Reading an antibody interface with a Rieske domain

The starting design is an antibody Fv set against a Rieske 2Fe-2S domain-containing protein from a Gammaproteobacteria bacterium. Every structure and effect described here is predicted, and none rests on a binding measurement.

Target: MPEIRVSQLLKEGESIALKEDDQHILLCRIGGKYHAVSNICSHARVLLSKGRLRGTTITCPLHGARFDVTSGKCLGGPAFQDIASYSVSNEDNEIIIATDG

Starting design: VH: QVQLVQSGAEVKETGESLNISCKVSGNSSTNYLFSWVRQMPGNGLEWMGRIYYFNGLINYRPSFQGHVTISADKSTSTAYLQWRSLKASDTAMYYCARRKIKIRRKKKKPPDTAIWGQGTMVTVSS VL: EIVMTQSPLTLPVTPGAPASISCRSSQSLEDSQGLTVLDWYLQKPGQSPQLLIYLVSNRASGVPDRFSGSGSGTDFTLKISRVEAEDVGVYYCMQRGEDYDFGQGTRLEIK

Folding the sequences together gives this model.
Amino acid sequence: MPEIRVSQLLKEGESIALKEDDQHILLCRIGGKYHAVSNICSHARVLLSKGRLRGTTITCPLHGARFDVTSGKCLGGPAFQDIASYSVSNEDNEIIIATDG
Amino acid sequence: QVQLVQSGAEVKETGESLNISCKVSGNSSTNYLFSWVRQMPGNGLEWMGRIYYFNGLINYRPSFQGHVTISADKSTSTAYLQWRSLKASDTAMYYCARRKIKIRRKKKKPPDTAIWGQGTMVTVSS
Amino acid sequence: EIVMTQSPLTLPVTPGAPASISCRSSQSLEDSQGLTVLDWYLQKPGQSPQLLIYLVSNRASGVPDRFSGSGSGTDFTLKISRVEAEDVGVYYCMQRGEDYDFGQGTRLEIK
Repeated sequence: MPEIRVSQLLKEGESIALKEDDQHILLCRIGGKYHAVSNICSHARVLLSKGRLRGTTITCPLHGARFDVTSGKCLGGPAFQDIASYSVSNEDNEIIIATDG
Repeated sequence: QVQLVQSGAEVKETGESLNISCKVSGNSSTNYLFSWVRQMPGNGLEWMGRIYYFNGLINYRPSFQGHVTISADKSTSTAYLQWRSLKASDTAMYYCARRKIKIRRKKKKPPDTAIWGQGTMVTVSS
Repeated sequence: EIVMTQSPLTLPVTPGAPASISCRSSQSLEDSQGLTVLDWYLQKPGQSPQLLIYLVSNRASGVPDRFSGSGSGTDFTLKISRVEAEDVGVYYCMQRGEDYDFGQGTRLEIK
């Protein structure tokens, strides 16, 4: 099973960019829970981590496309496609991101 | 072997600026974080702050925010701790520590461990 | 900030005897997702700190199996089954959830 394990906890409202090989993942902490989505805007190939996260909404820095980081759902702007959302769990006190879902 | 090599000891006066460094040898990974830790003479360890190497996110212990600046140079794999105006109470040993944000596709390997530099002694006289 | 309180602050031990160091946090280290992140470090005289135990109970690379960590919630323990002369130094617990907080340290001494 492809997965990414993260041993660093985040502050509430924080997001970090993770890169492993060609995978770009945005890991966020919102409401005490961790969420993982693609860090690549579906409208343009730019990193969402360079944009602004407000509540559950990340805004792409290039053209202002908006996505819900808890689900990957596209919320508007020039983007029309959702971004990938990944299951996040914990095991052995690590955050586990399942990268095939 | 990965090593953290810190810049040499410093003797300064109050009000002077200072920049100390911590360089990683033999590693090009982008999933690091660096922490700076202060140890005042005869005292324990005190975390000052950290920087997420890839995206530059910085977290400071509140008591150090505004007094020091943490930064990194990705091209040289070097983290920095800077003062614009030193105080006598800045006299201490300063350690850097690096932790990879462990990214495993297989469950076999444990998370990466913290690696510490040799320390930089900073002495500030009035 | 989380206050980490270690006990005892000084621990004289006869060579070969067991040792136990307590670390108590001012609030539970278990977050809402069940994650607990607590490490133990040893600083030998004149040296940088070195990691002994990470994530409560995992030994770092090269750490002898006489060292073990355990605990949950607010109460954590480092045990050394048989103290050796090379174990002298100051032991620190550190929580590394969101921010990092060290305990005040426990000086282990041979008597």

Numbering runs sequentially along each chain. Antibody residues are always marked heavy or light, and unmarked residues belong to the target.

At the start, heavy L33, heavy Y52 and light Y100 surround Q8, while heavy CDR-H2 lies along E14, I16 and A17. Light L35 nestles among L9, N90, N93, E94 and I95. Light E98 and light D99 form salt bridges with R29 and K11, respectively. Each variant is built on and compared with the reference, the best design so far.

What does light Q33→E do? Prediction: it is beneficial and becomes the reference. The glutamate stays against K33 and Y34 and keeps its backbone hydrogen bond to N90. It loses the bond to G32, while light S32 gains one to R29. An acid plausibly suits this basic neighborhood, although it forms no salt bridge.

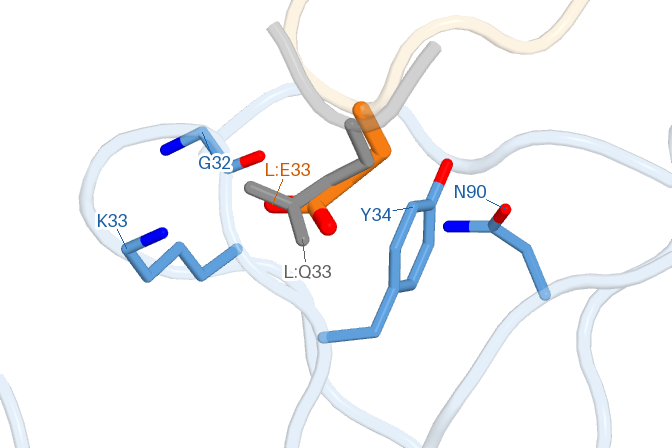
Light Q33→E is shown with target G32, K33, Y34 and N90, the old side chain in gray, the new in orange and the target residues in blue. Only one of the repeated predictions is pictured each time, with dashes for its possible hydrogen bonds; the description keeps to bonds found in a majority of the models.

How does light R96→V + Y100→F fare? Prediction: a large loss. Valine cannot reproduce the arginine's hydrogen bond to the S7 backbone, and phenylalanine still touches Q8 but has no hydroxyl to bond with it. Either missing bond could be responsible.

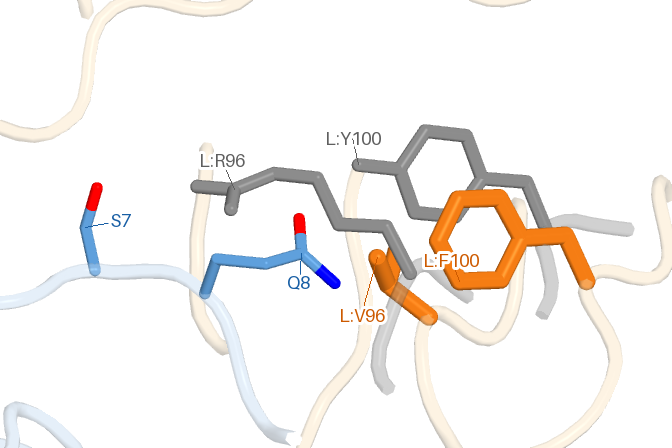
Light R96→V + Y100→F is shown with target S7 and Q8.

What about heavy R105→D + light S32→Y + light E98→V? Prediction: strongly deleterious, with no reliable placement of the antibody. Previously, heavy R105 touched P2 and E3, light S32 bonded to R29 and G32, and light E98 paired with R29. Removing partners of R29 may hurt, as may an acid near E3.

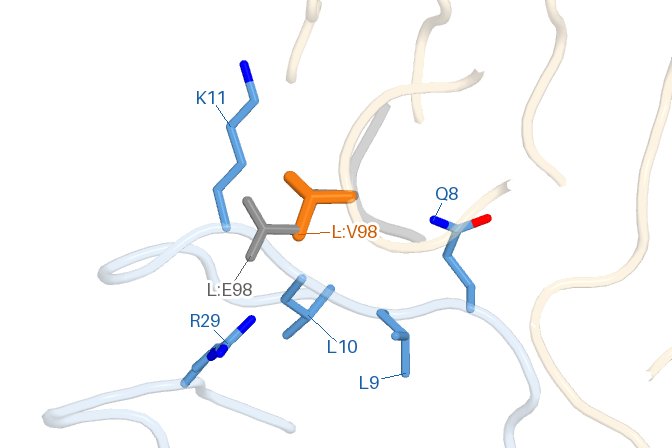
Light E98→V is shown with target L10, K11 and R29.

What follows from light T36→H? Prediction: it ranks lower. The backbone hydrogen bond to N93 survives, but light E33 loses contact with K33. The larger ring may nudge the loop, though the contacts say little more.

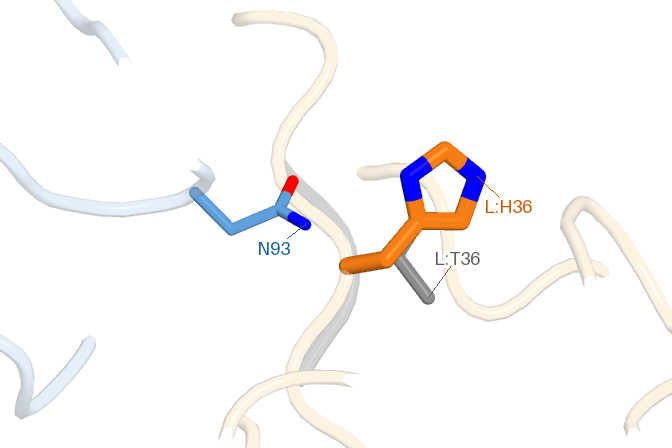
Light T36→H is shown with target N93.

How does heavy R99→Q + P111→R compare? Prediction: a gain, and both replacements are carried forward. Neither original residue had a lasting contact. Heavy Q99 now hydrogen-bonds to Q8, as two amides readily can, while heavy R111 stays off the target. The new bond is a plausible cause, but is not tested alone.

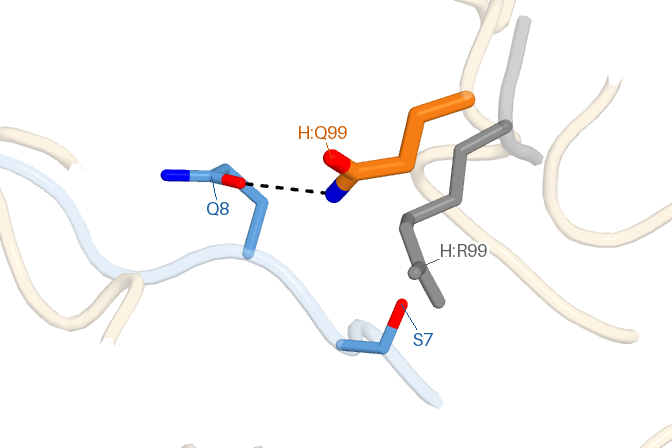
Heavy R99→Q is shown with target S7 and Q8.

What happens with heavy N55→E + R105→Y + D112→L? Prediction: binding is expected to weaken greatly. Heavy Y105 gains a hydrogen bond to R5, and heavy L112 grazes S7. However, heavy E55 gives up the asparagine's contact with A17 and its bond to the S15 backbone. A carboxylate cannot donate hydrogen bonds as an amide does, which may contribute.

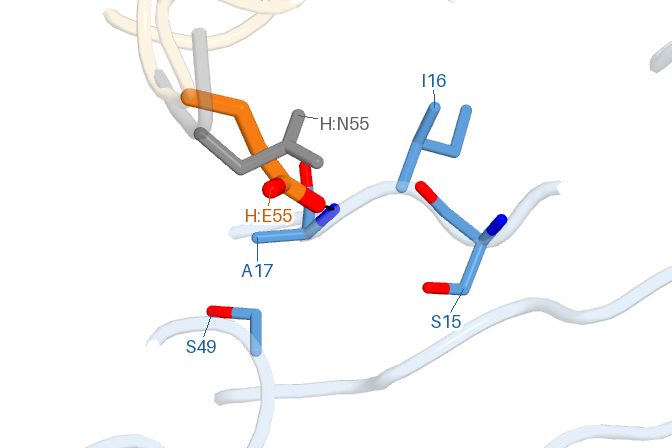
Heavy N55→E is shown with target S15, I16 and A17.

What is the effect of heavy L57→E + light G34→N + light D99→Y? Prediction: it ranks far lower. Heavy L57 rested against E14, and its replacement puts like charges together. Light Y99 drops the salt bridge to K11, while light N34, like the glycine, only brushes N93. The charge changes are the likeliest culprits.

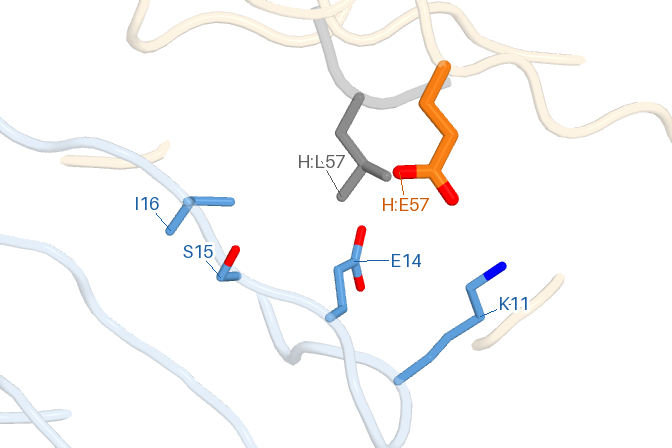
Heavy L57→E is shown with target K11, E14, S15 and I16.

Where does heavy K102→A + R104→Y + R105→Y lead? Prediction: it is computed to be favorable and becomes the reference. Salt bridges to E20 disappear, but heavy A102 meets L18, heavy Y104 lies against I4 and E20, and heavy Y105 pairs backbone to backbone with E3. A closer fit of CDR-H3 along this strand seems to outweigh the lost charge pairs.

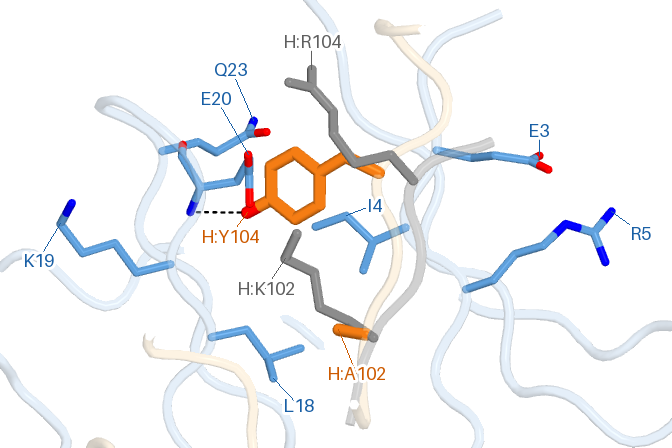
Heavy K102→A + R104→Y is shown with target I4, L18 and E20.

How does heavy L57→N fare? Prediction: deleterious. The asparagine bonds to the S15 backbone, but heavy N55 loses its own bond there, and the leucine's contact with E14 goes. The variant appears to relocate a hydrogen bond at the price of packing.

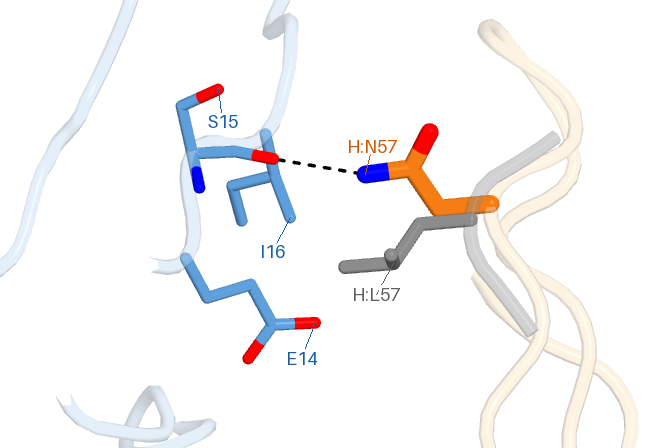
Heavy L57→N is shown with target E14, S15 and I16.

What about heavy Y104→R + heavy Y105→R + light T36→V? Prediction: neutral, so the reference stays. Heavy R104 trades contact with I4 for a salt bridge to D21 and hydrogen bonds to Q23 and T99. Heavy R105 and light V36 preserve the backbone bonds to E3 and N93. The tyrosines therefore seem dispensable, at least with heavy A102 present.

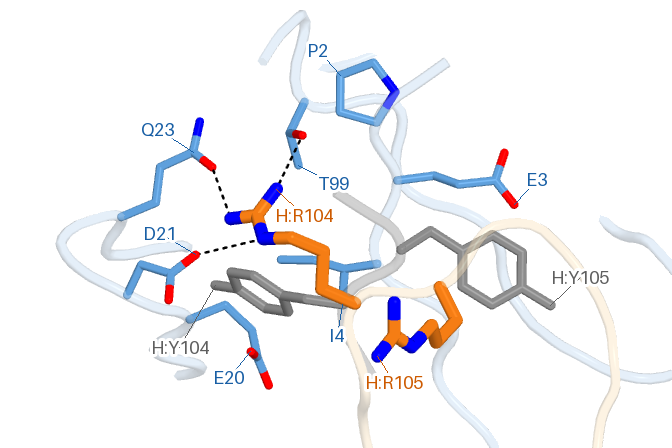
Heavy Y104→R + Y105→R is shown with target E3, E20, D21, Q23 and T99.

What does heavy Y52→V + K106→V do? Prediction: a loss. Heavy V52 still touches I16 but no longer reaches Q8. Heavy position 106 merely shifts from skimming E3 to skimming M1, so the missing ring is the more plausible cause.

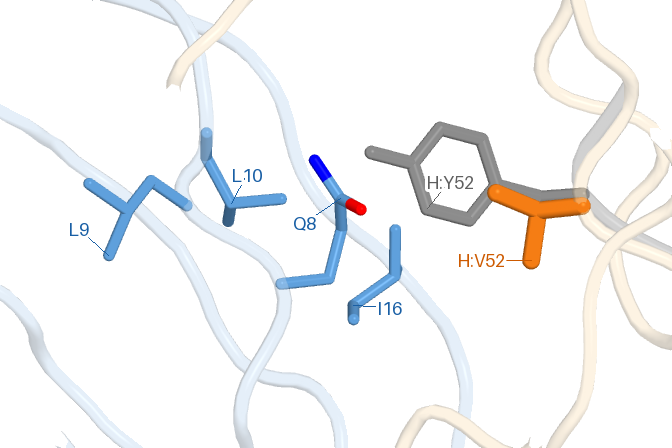
Heavy Y52→V is shown with target Q8 and I16.

How does heavy N59→Q + light G34→P compare? Prediction: strongly unfavorable. The proline gains contacts with L9, Y34, N90 and I95, but light S32 and light E33 lose their hydrogen bonds to R29 and N90, suggesting a reshaped loop. The longer heavy Q59 also loses the bond to E14. The added packing does not appear to compensate.

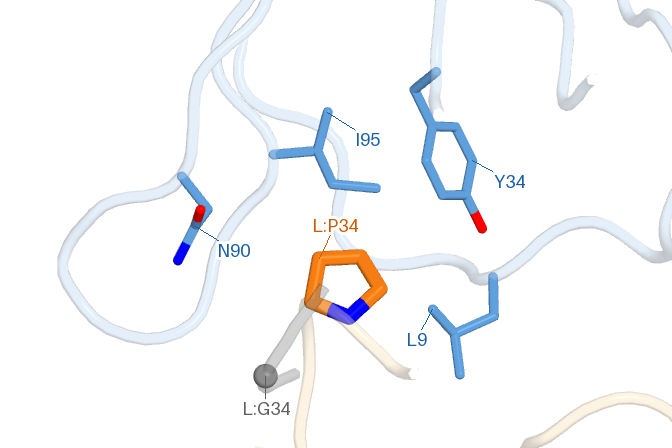
Light G34→P is shown with target L9, Y34, N90 and I95.

What follows from heavy L33→Y? Prediction: binding is computed to weaken sharply. Tyrosine touches Q8 as leucine did, but heavy Y52 loses Q8, heavy N55 loses its S15 bond and heavy L57 leaves E14. The extra bulk probably displaces CDR-H2.

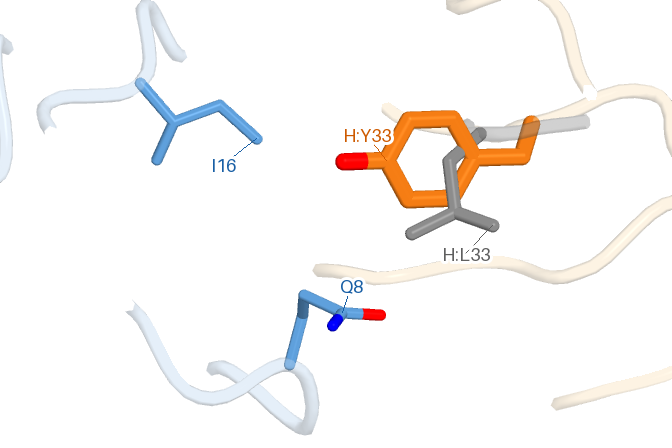
Heavy L33→Y is shown with target Q8 and I16.

What happens with heavy I103→E + Y105→R + K107→R? Prediction: it ranks higher, and all three replacements are kept. Heavy E103 retains the backbone pairing with R5. Heavy R105 retains that with E3 and adds a salt bridge to E94, despite lying near the positive R5. Heavy R107 stays clear of the target, and heavy Y52 gains a bond to Q8. Better charge matching may help, though no replacement is isolated.

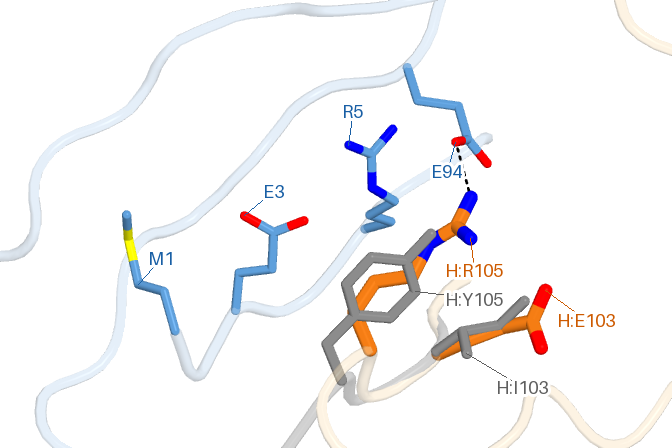
Heavy I103→E + Y105→R is shown with target E3, R5 and E94.

What is the effect of heavy Y52→W + heavy R107→N + light D99→K? Prediction: a large loss. Tryptophan spreads onto L10 and E14 but forfeits the hydrogen bond to Q8, and heavy N55 loses contact with I16 and A17. Light K99 cannot pair with K11, while heavy position 107 remains uninvolved. Crowding and charge reversal could both matter.

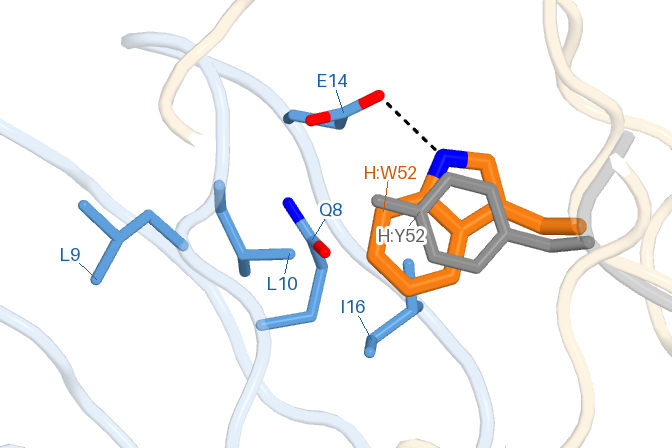
Heavy Y52→W is shown with target Q8, L10, E14 and I16.

How does heavy N55→I + A102→R fare? Prediction: strongly deleterious. Isoleucine stays against I16 and A17 but cannot bond to S15. Heavy R102 reaches E94 for a salt bridge but leaves L18, and heavy I101 loses Q8. The long side chain may disturb a fit that alanine allowed.

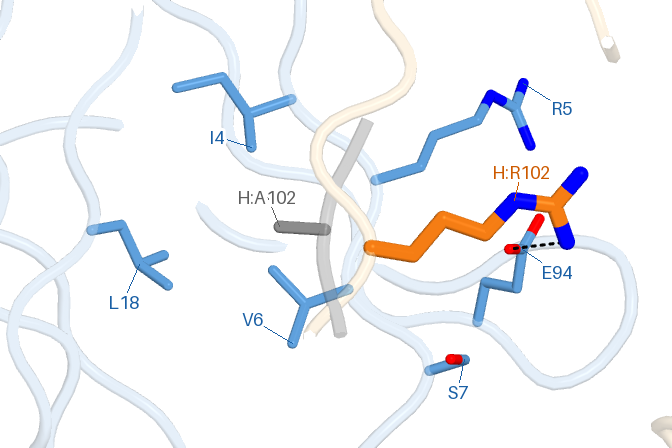
Heavy A102→R is shown with target V6, L18 and E94.

What about heavy L57→N + I101→A + R105→Y? Prediction: it ranks far lower, and no dependable complex emerges. Heavy I101 had paired with the S7 backbone and leaned on Q8 and L18, which alanine would struggle to reach. Yet heavy N57 was already unfavorable alone, and tyrosine cannot keep the E94 salt bridge, so the cause remains open.

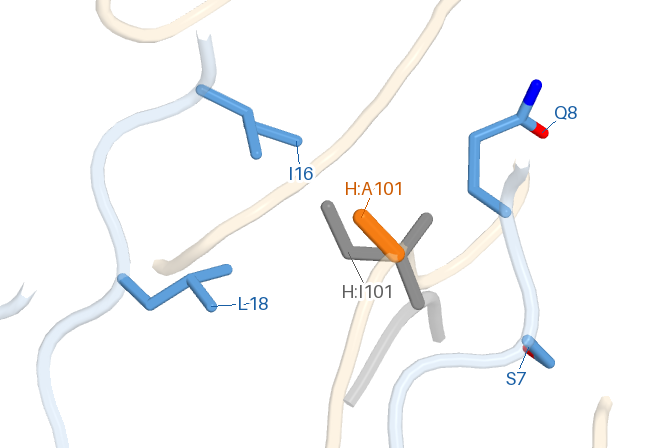
Heavy I101→A is shown with target S7, Q8 and L18.

Where does heavy F54→V + light G97→R lead? Prediction: essentially no change, and the reference stands. Valine keeps A17 but gives up K19 and L47. Light R97, like the glycine, only grazes the target, and light R96 gains a bond to Q8. Both positions may be tolerant, or their effects may cancel.

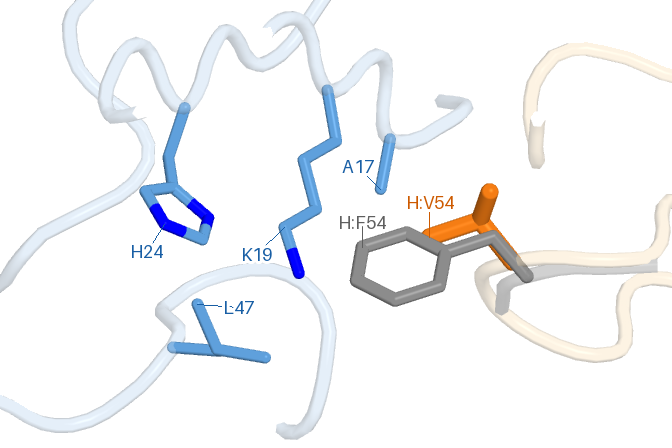
Heavy F54→V is shown with target A17, K19 and L47.

The best design overall is the one completed by heavy I103→E + Y105→R + K107→R. It ranks far above the start, with a confidently modelled interface. Its net changes are light Q33→E and heavy R99→Q + K102→A + I103→E + R104→Y + K107→R + P111→R.

Final design: VH: QVQLVQSGAEVKETGESLNISCKVSGNSSTNYLFSWVRQMPGNGLEWMGRIYYFNGLINYRPSFQGHVTISADKSTSTAYLQWRSLKASDTAMYYCARQKIAEYRKRKKPRDTAIWGQGTMVTVSS VL: EIVMTQSPLTLPVTPGAPASISCRSSQSLEDSEGLTVLDWYLQKPGQSPQLLIYLVSNRASGVPDRFSGSGSGTDFTLKISRVEAEDVGVYYCMQRGEDYDFGQGTRLEIK

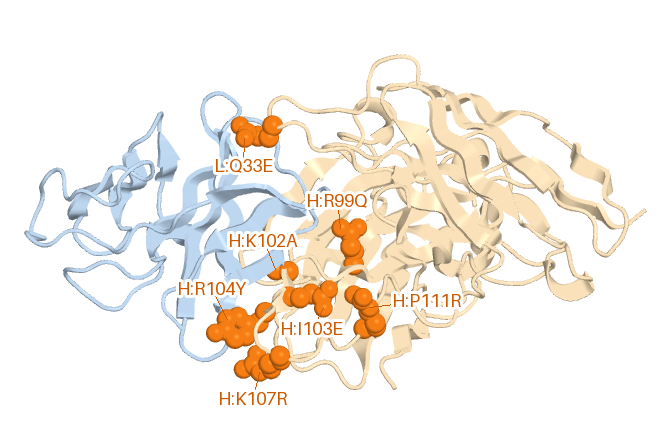
The whole final complex shows the target in pale blue and the antibody in pale orange, with side chains that differ from the start as orange spheres.

The predictions favor a snug, partly polar enclosure for Q8: leucine at heavy 33, tyrosines at heavy 52 and light 100, and glutamine at heavy 99. They also favor CDR-H3 pairing with the backbone of E3, R5 and S7, with hydrophobic heavy I101 and small heavy A102 against L18, and heavy R105 reaching E94. Along E14 to A17, the preferred pattern is short amides at heavy 55 and 59 with leucine at heavy 57.

On the light chain, the predictions favor acids at 33, 98 and 99 facing K33, R29 and K11, and retain light S32 and light R96 as hydrogen-bond partners and light L35 against L9 and I95. The clearest things to avoid, each tested alone, are tyrosine at heavy 33, histidine at light 36 and asparagine at heavy 57. Combined variants also caution against an acid beside E14, losing the partners of K11 and R29, and gaining contacts at the expense of existing hydrogen bonds.